Target, a bacterial YdhG-like domain-containing protein: MERFDTRVDAYISTFPPAVQLLLLQLRAIIHEEAPDVVETISWGMPTFKYKGTLVFFAGFKKHIGFYPLPSGIEAFAHELAGYHTSKGTIQFPLGAKLPEDLIRKLLRYRIAENEEKAKESRH

Starting design, a 91-residue minibinder: QLSEKEKKFLKVIKDFKKDMKALYKKYKNGEIDKDELQEGVIDLMMSLSEEEFDRLMDMMNEFVPSDDPGFDYEAMLPAMEKMAEYLEALQ

Here is the predicted structure of the unmutated complex.
Amino acid sequence: MERFDTRVDAYISTFPPAVQLLLLQLRAIIHEEAPDVVETISWGMPTFKYKGTLVFFAGFKKHIGFYPLPSGIEAFAHELAGYHTSKGTIQFPLGAKLPEDLIRKLLRYRIAENEEKAKESRH
Amino acid sequence: QLSEKEKKFLKVIKDFKKDMKALYKKYKNGEIDKDELQEGVIDLMMSLSEEEFDRLMDMMNEFVPSDDPGFDYEAMLPAMEKMAEYLEALQ
């Protein structure tokens, strides 16, 4: 699988410019934190894999969705109090800056989790 | 014959498909919009165990390797049926 999947480019291109901007920024942050990540499309959404599913995201009419999985949400519940969240999901509203530091913390947590799980699954 | 782990996962696939169909029916009836349908399916995915989630994500990519961007629920439901058939055929 390629580190960059043209289907992710195609996905992002279907949205209005305000959504595209946030999705491109999120994609860039993901690759900066996880230089070995590979992209795919799963369930019609850009999905980022590093020793398993790392994160995925989606565009919507009024927000973008960022999905660091339930463990990511649980680990940062306090810092996420200002965002609309569900068990494994976060919404980022259009027209606001992405919380880059929080996103990087979430990514580093998920990376470490996947690395630890990969060690355990070998046994 | 399926291991107990495979039997459990087959049930997960069937239950997920049932819940997806219920959401899709609400969408077709106008009770929810397309964004609400997509977010509802994501919530169903997040209710799975991590192992079940990872496996479902990987299998969907195998059964609907999408050239089309975005959710295509009419393709995803048959893919869920094919996944169930695949698991049953491993007996």

The site centered on a target loop bearing W43 and a neighboring patch formed by M45, F56, Y67 and L69, with lysines around the edges. All four binder helices contributed side chains around target W43, while helices 2 and 3 covered the patch. Structures, and each mutation's effect on binding, were computed rather than measured. Every candidate was made from, and compared with, the best design so far, called the reference.

## Candidate 1: M46E

In binder helix 2, M46 lay against target F56, Y67, L69, P70, G88 and T89. With M46E, predicted affinity fell. The glutamate hydrogen-bonded to the target's S86–T89 loop but left the hydrophobic patch, suggesting that polar bonds could not repay the lost packing.

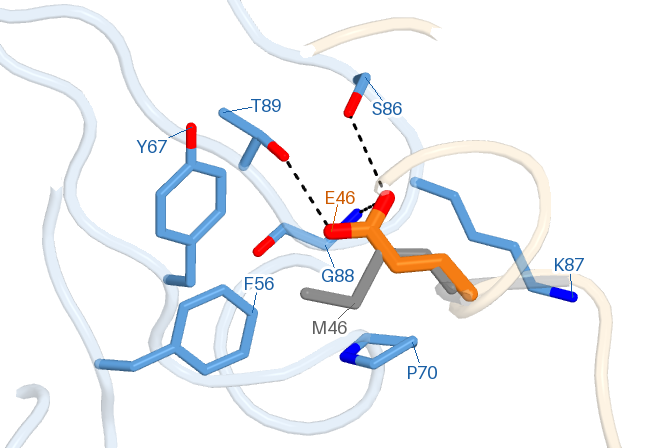
M46E near target F56, Y67 and T89, with the old side chain gray, the new one orange and target residues blue. Here and below, any dashes link polar atoms that lie close in one sampled model; some don't hold up in repeat predictions, and the text doesn't count them.

## Candidate 2: F16W

F16W enlarged a helix 1 ring that rested on target W43. This candidate was predicted to bind worse. The tryptophan still met W43, but binder M20 no longer did, so the larger ring may have crowded the pocket.

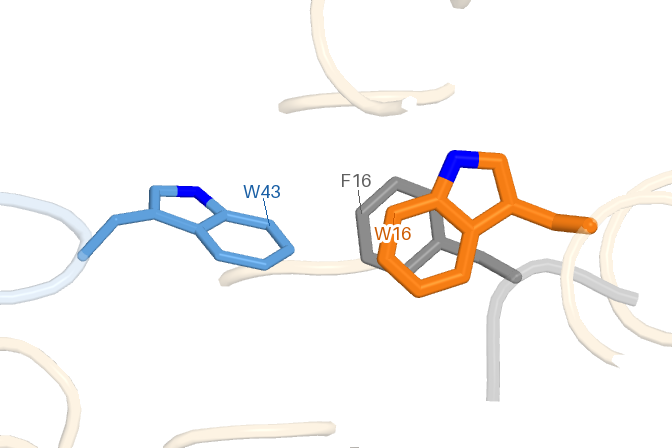
F16W beside target W43.

## Candidate 3: D35A

D35, in helix 2, touched target F60 and held target K61 through a salt bridge and a hydrogen bond to its backbone. D35A was expected to hurt. Alanine kept only the F60 contact, and binder E39 lost its bond to target H63, which points to a need for polar bonding here.

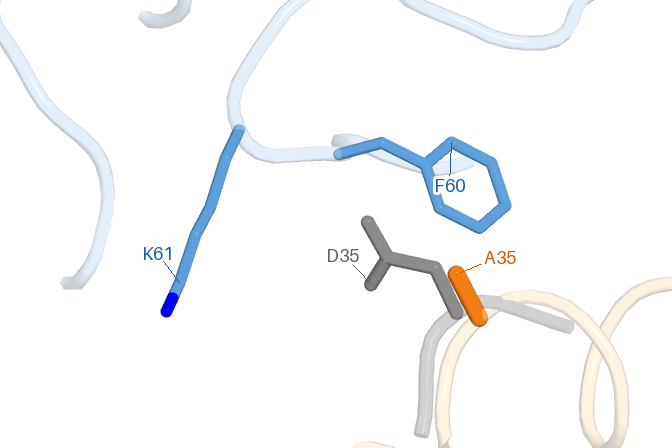
D35A with target F60 and K61.

## Candidate 4: D35E

D35E lengthened the same acid beside target F60 and K61. Predicted affinity was about unchanged, and the reference kept D35. Glutamate lacked the salt bridge yet still touched both residues and bonded to the K61 backbone, interactions that probably mattered more than the charge pair.

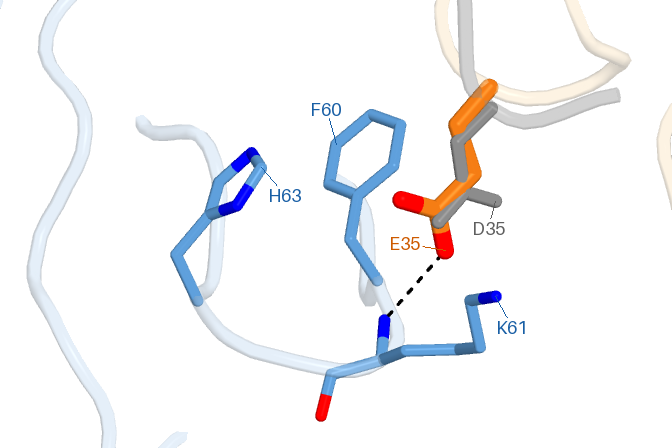
D35E near target F60, K61 and H63.

## Candidate 5: F16E/I42Y

F16E/I42Y replaced the ring on target W43 and a helix 2 isoleucine lying on target M45 and Y67. Predicted affinity dropped. The binder shifted, with its new tyrosine reaching target A58, F60 and the W43 backbone, while binder positions 16, 20 and 41 lost W43. Either charge in a hydrophobic pocket or the tyrosine's bulk could have been responsible.

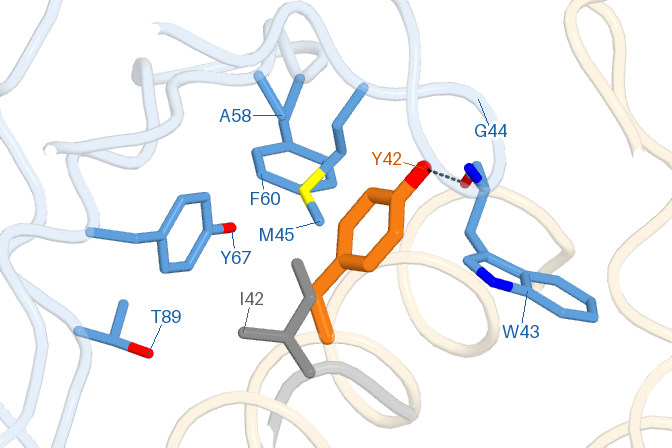
I42Y among target W43, M45, A58, F60 and Y67.

## Candidate 6: F16L/D54S

F16L/D54S shrank both the side chain against target W43 and a helix 3 aspartate that grazed target T53. The pair was expected to hurt. Neither new residue held a steady target contact. Losing the aromatic packing is a plausible cause, though D54S may have contributed.

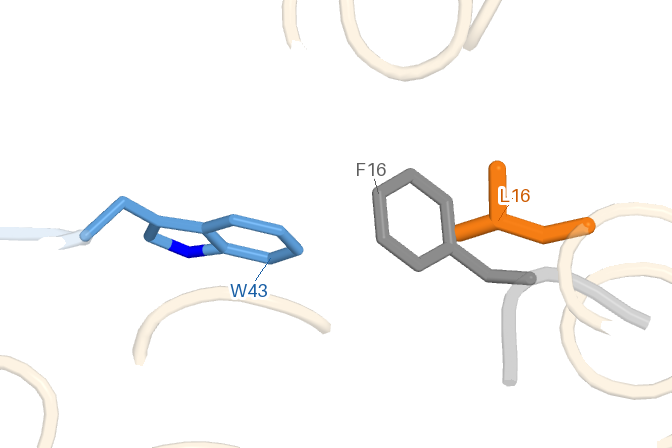
F16L next to target W43.

## Candidate 7: N61E

N61, in helix 3, only brushed the target strand at T40, I41 and S42. N61E was predicted to bind better and became the reference. The glutamate settled against target T40 and S42, hydrogen-bonded to T40 and formed a salt bridge with target K49. Its added reach and charge likely outweighed the loss of binder M57's contact with target W43.

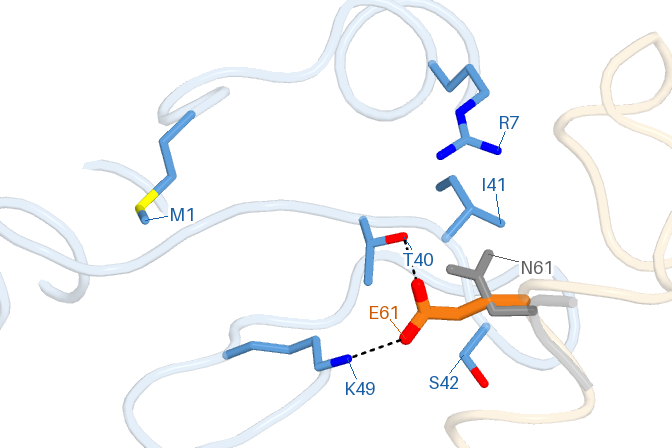
N61E with target T40, I41, S42 and K49.

## Candidate 8: D54L/M80N

D54L/M80N altered the aspartate skimming target T53 and a helix 4 methionine touching target W43. Predicted affinity declined. Leucine made fuller contact with T53, but the asparagine hardly reached W43, and binder M20 lost that ring. A less hydrophobic pocket may have cost more than the leucine offered.

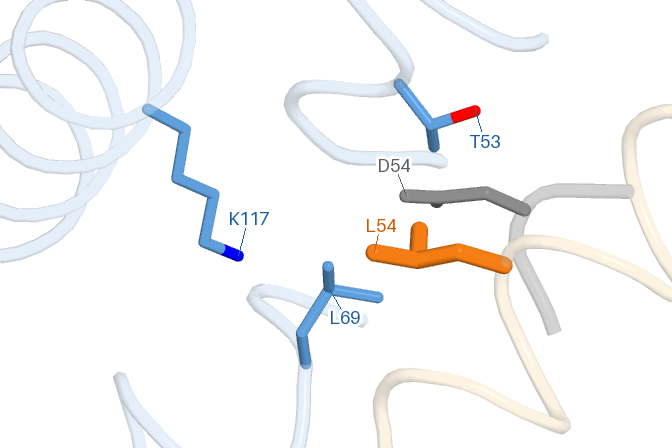
D54L near target T53, L69 and K117.

## Candidate 9: F16L/E61S

F16L/E61S changed the ring on target W43 and the glutamate bonded to target T40 and K49. The result was predicted to bind worse. Leucine retained W43 this time, whereas serine lost the T40 and K49 bonds. That loss probably undid the benefit of N61E, although F16L could share the blame.

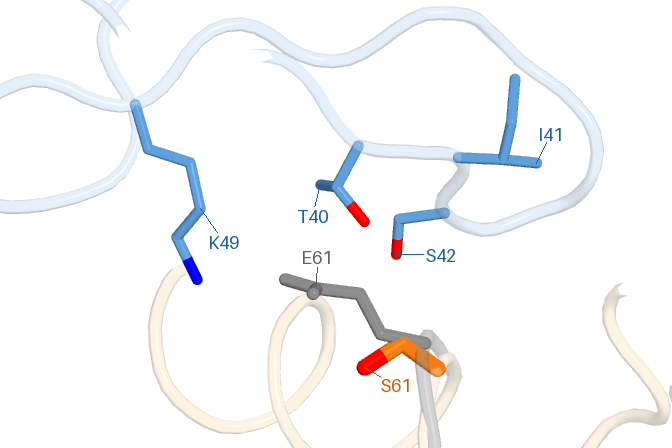
E61S beside target T40, I41, S42 and K49.

## Candidate 10: P69I/M76H

In the reference, binder loop residue P69 touched target A10, and helix 4 residue M76 touched target W43. Predicted affinity rose with P69I/M76H, and both mutations joined N61E in the reference. Isoleucine spread across target R7, A10, Y11 and I41, while histidine stayed on W43. The backbone of binder S66 also bonded to target R7, and binder E50 paired with target R110. Broader loop packing is an appealing explanation, but neither mutation was tried alone.

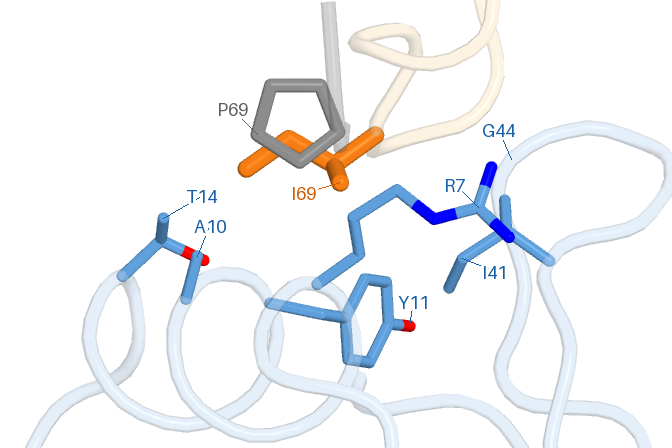
P69I among target R7, A10, Y11 and I41.

## Candidate 11: M60A/A89S

M60A/A89S trimmed a helix 3 methionine on target W43 and changed a helix 4 alanine with no lasting target contact. Together they were expected to hurt. Binder A60 still touched W43, and S89 remained off the interface. A looser pocket, or serine's weaker preference for helices, could account for the result.

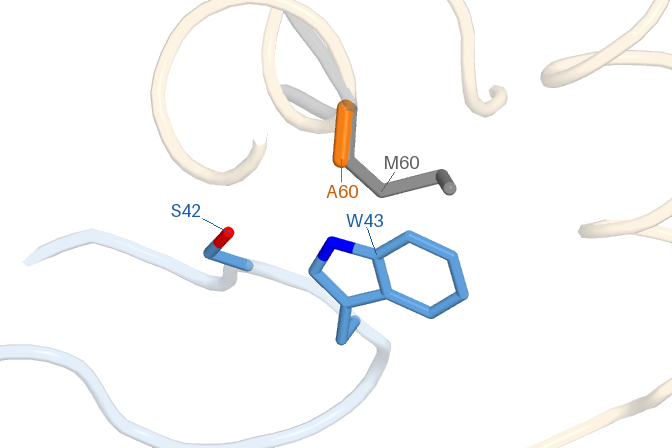
M60A near target S42 and W43.

## Candidate 12: M80F

M80F put an aromatic ring in place of a methionine bordering target W43. Predicted affinity fell. Phenylalanine kept that contact, but binder I42, M46 and E50 lost target F56, T89 and R110, respectively. Since the candidate carrying M80N also fared worse, this position may suit a flexible hydrophobic chain.

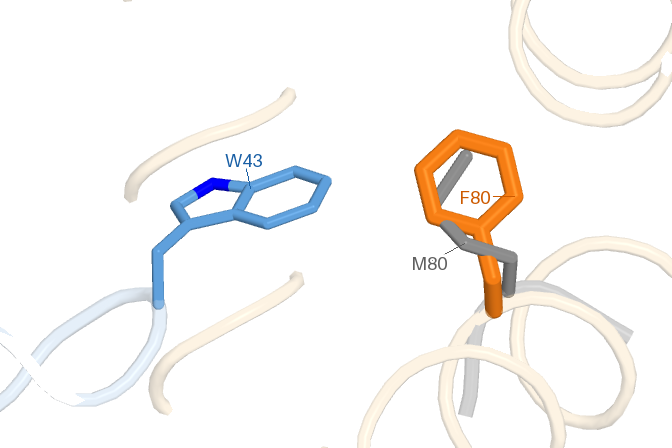
M80F against target W43.

## Candidate 13: L48M

L48 sat in the loop between binder helices 2 and 3, without a stable target contact. L48M was predicted to bind worse. Methionine made none either, so direct contacts do not explain the outcome. The effect may have been indirect, as nearby binder M46 lost target Y67 and T89.

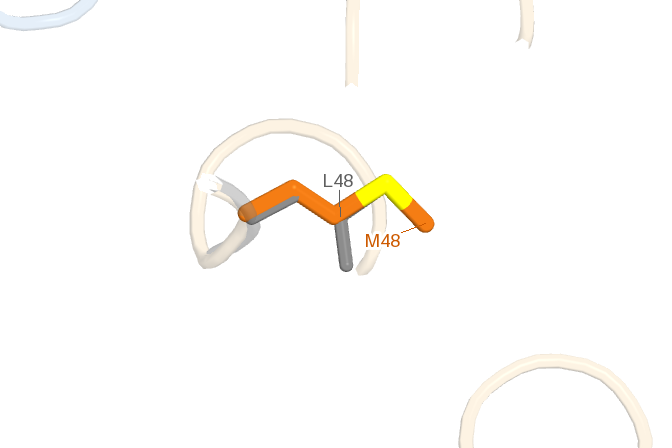
L48M, with no target residue close enough to be drawn.

## Candidate 14: F53V

F53V removed a helix 3 ring that covered target T53, F56 and L69. Predicted binding stayed about level, and the mutation was not carried forward. Valine merely grazed L69, but binder M45 gained target F56, and binder E50 reached target L69 and the S71 backbone. These neighbors may have compensated.

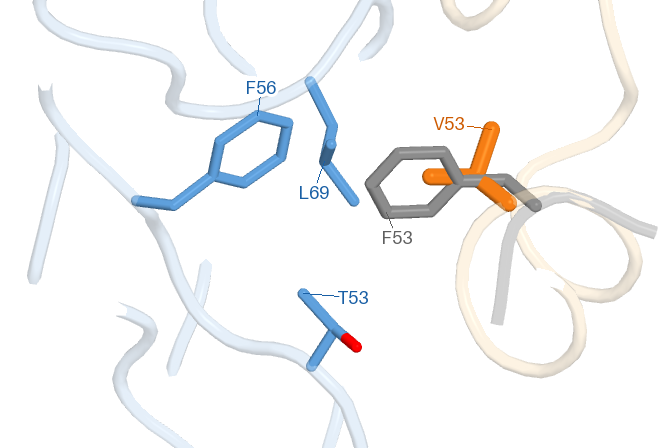
F53V with target T53, F56 and L69.

## Candidate 15: I69V

I69V shortened the binder loop residue spanning target R7, A10, Y11 and I41. It was expected to make little difference, and the reference retained I69. Valine kept all those partners except A10, so a smaller branched side chain appeared sufficient.

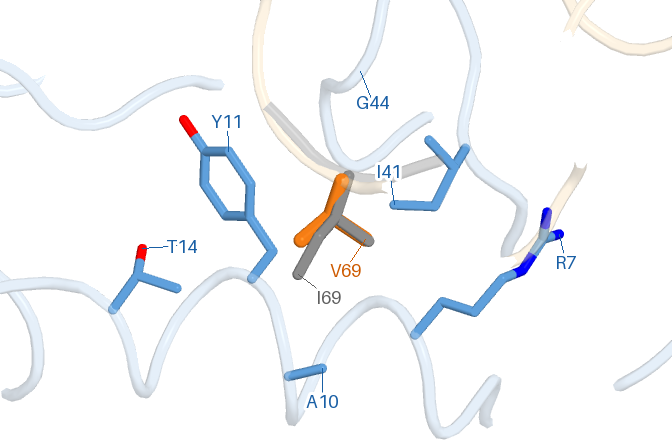
I69V near target R7, A10, Y11 and I41.

## Candidate 16: M46R

M46R introduced a positive charge where methionine lay across the target patch around F56, Y67 and L69. Predicted affinity fell sharply. Arginine abandoned the patch and touched only target K87. Taken with M46E, this suggests that the patch disfavors charge of either sign.

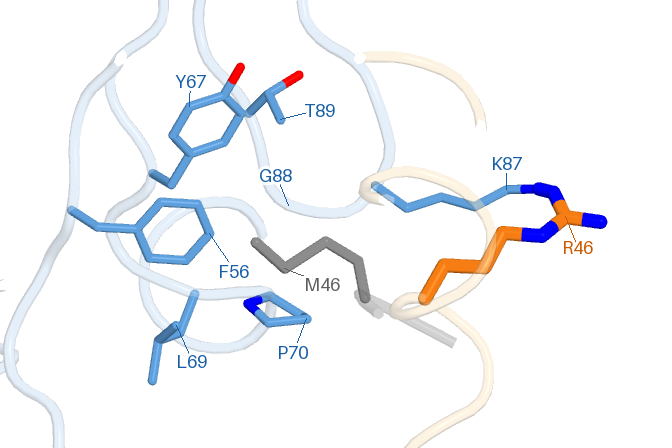
M46R with target F56, Y67, L69 and K87.

## Candidate 17: M57V/S66P

M57, in helix 3, nestled against target S42, T47 and F56 and had a backbone hydrogen bond to S42, while the backbone of binder loop residue S66 bonded to target R7. M57V/S66P was expected to hurt. Proline preserved the R7 bond, but valine made only glancing contacts. It was probably too short, though proline may also have strained the loop.

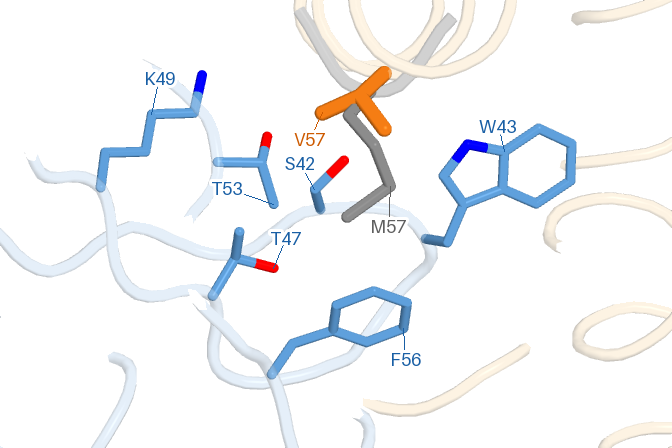
M57V among target S42, W43, T47 and F56.

## Candidate 18: F53L/L56F

F53L/L56F swapped two helix 3 side chains, the first touching target T53, F56 and L69, the second target W43. This candidate was predicted to bind worse. The leucine kept only L69, and the new phenylalanine stayed on W43. Because F53V had been tolerated, crowding around W43 seems the likelier cause, but it was not isolated.

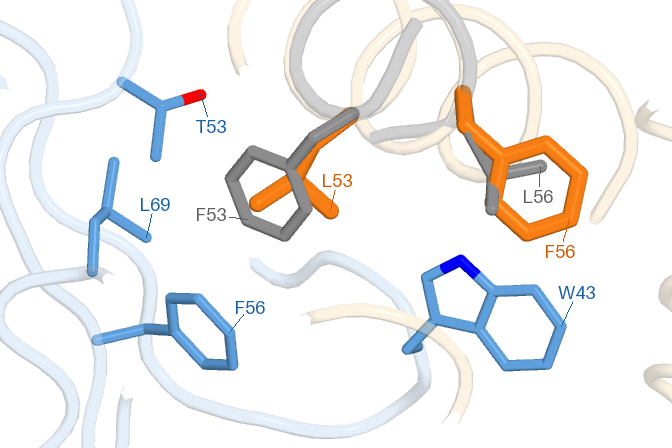
F53L/L56F with target W43, T53, F56 and L69.

## Candidate 19: E39R/E61G

E39R/E61G removed two binder acids: E39 in helix 2, which touched target F60 and bonded to target H63 and Q91, and E61, which engaged target T40, S42 and K49. The pair was predicted to bind far worse. Arginine lay against F60 and H63 without the hydrogen bonds, and glycine had no steady contact. Lost polar bonding at both sites likely contributed, and glycine may have loosened helix 3.

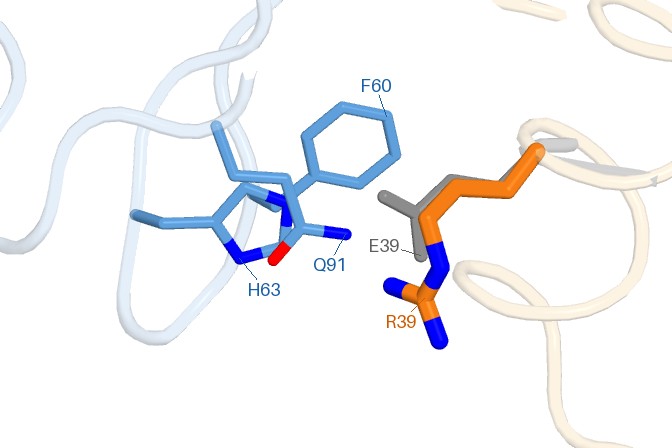
E39R beside target F60, H63 and Q91.

## The final design

The best design was candidate 10, carrying N61E/P69I/M76H. It was predicted to bind far better than the start, with a confidently modelled interface.

Final sequence: QLSEKEKKFLKVIKDFKKDMKALYKKYKNGEIDKDELQEGVIDLMMSLSEEEFDRLMDMMEEFVPSDDIGFDYEAHLPAMEKMAEYLEALQ

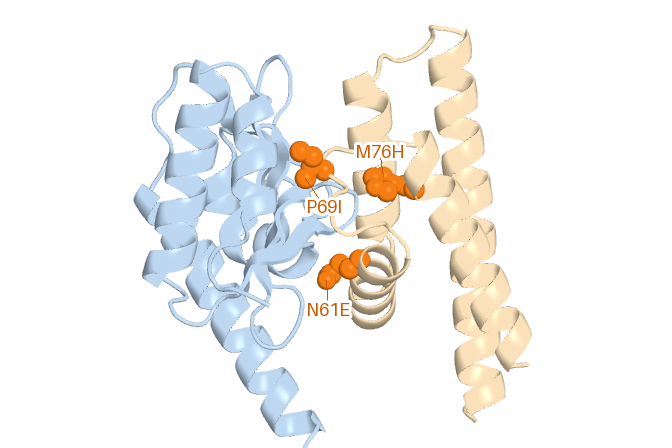
The final complex, with the target pale blue, the binder pale orange and the N61E/P69I/M76H side chains as orange spheres.

## What this target wants

The predictions favored a snug, largely hydrophobic pocket for target W43, lined by binder residues including F16, M20, L56, M60 and M80, with histidine accommodated at 76. Beside it, binder I42, M46 and M57 supplied nonpolar packing around target F56, with the clearest evidence for methionine at 46. A branched hydrophobic residue, isoleucine or valine, suited binder position 69, and position 53 tolerated valine.

At the edges, the predictions favored binder acids able to hydrogen-bond: aspartate or glutamate at 35 for target K61, glutamate at 61 for target T40 and K49, and probably glutamate at 39 for target H63 and Q91. They argued against charge at binder position 46, removing those acids, adding bulkier rings around target W43 and, less certainly, shrinking the side chains that line its pocket.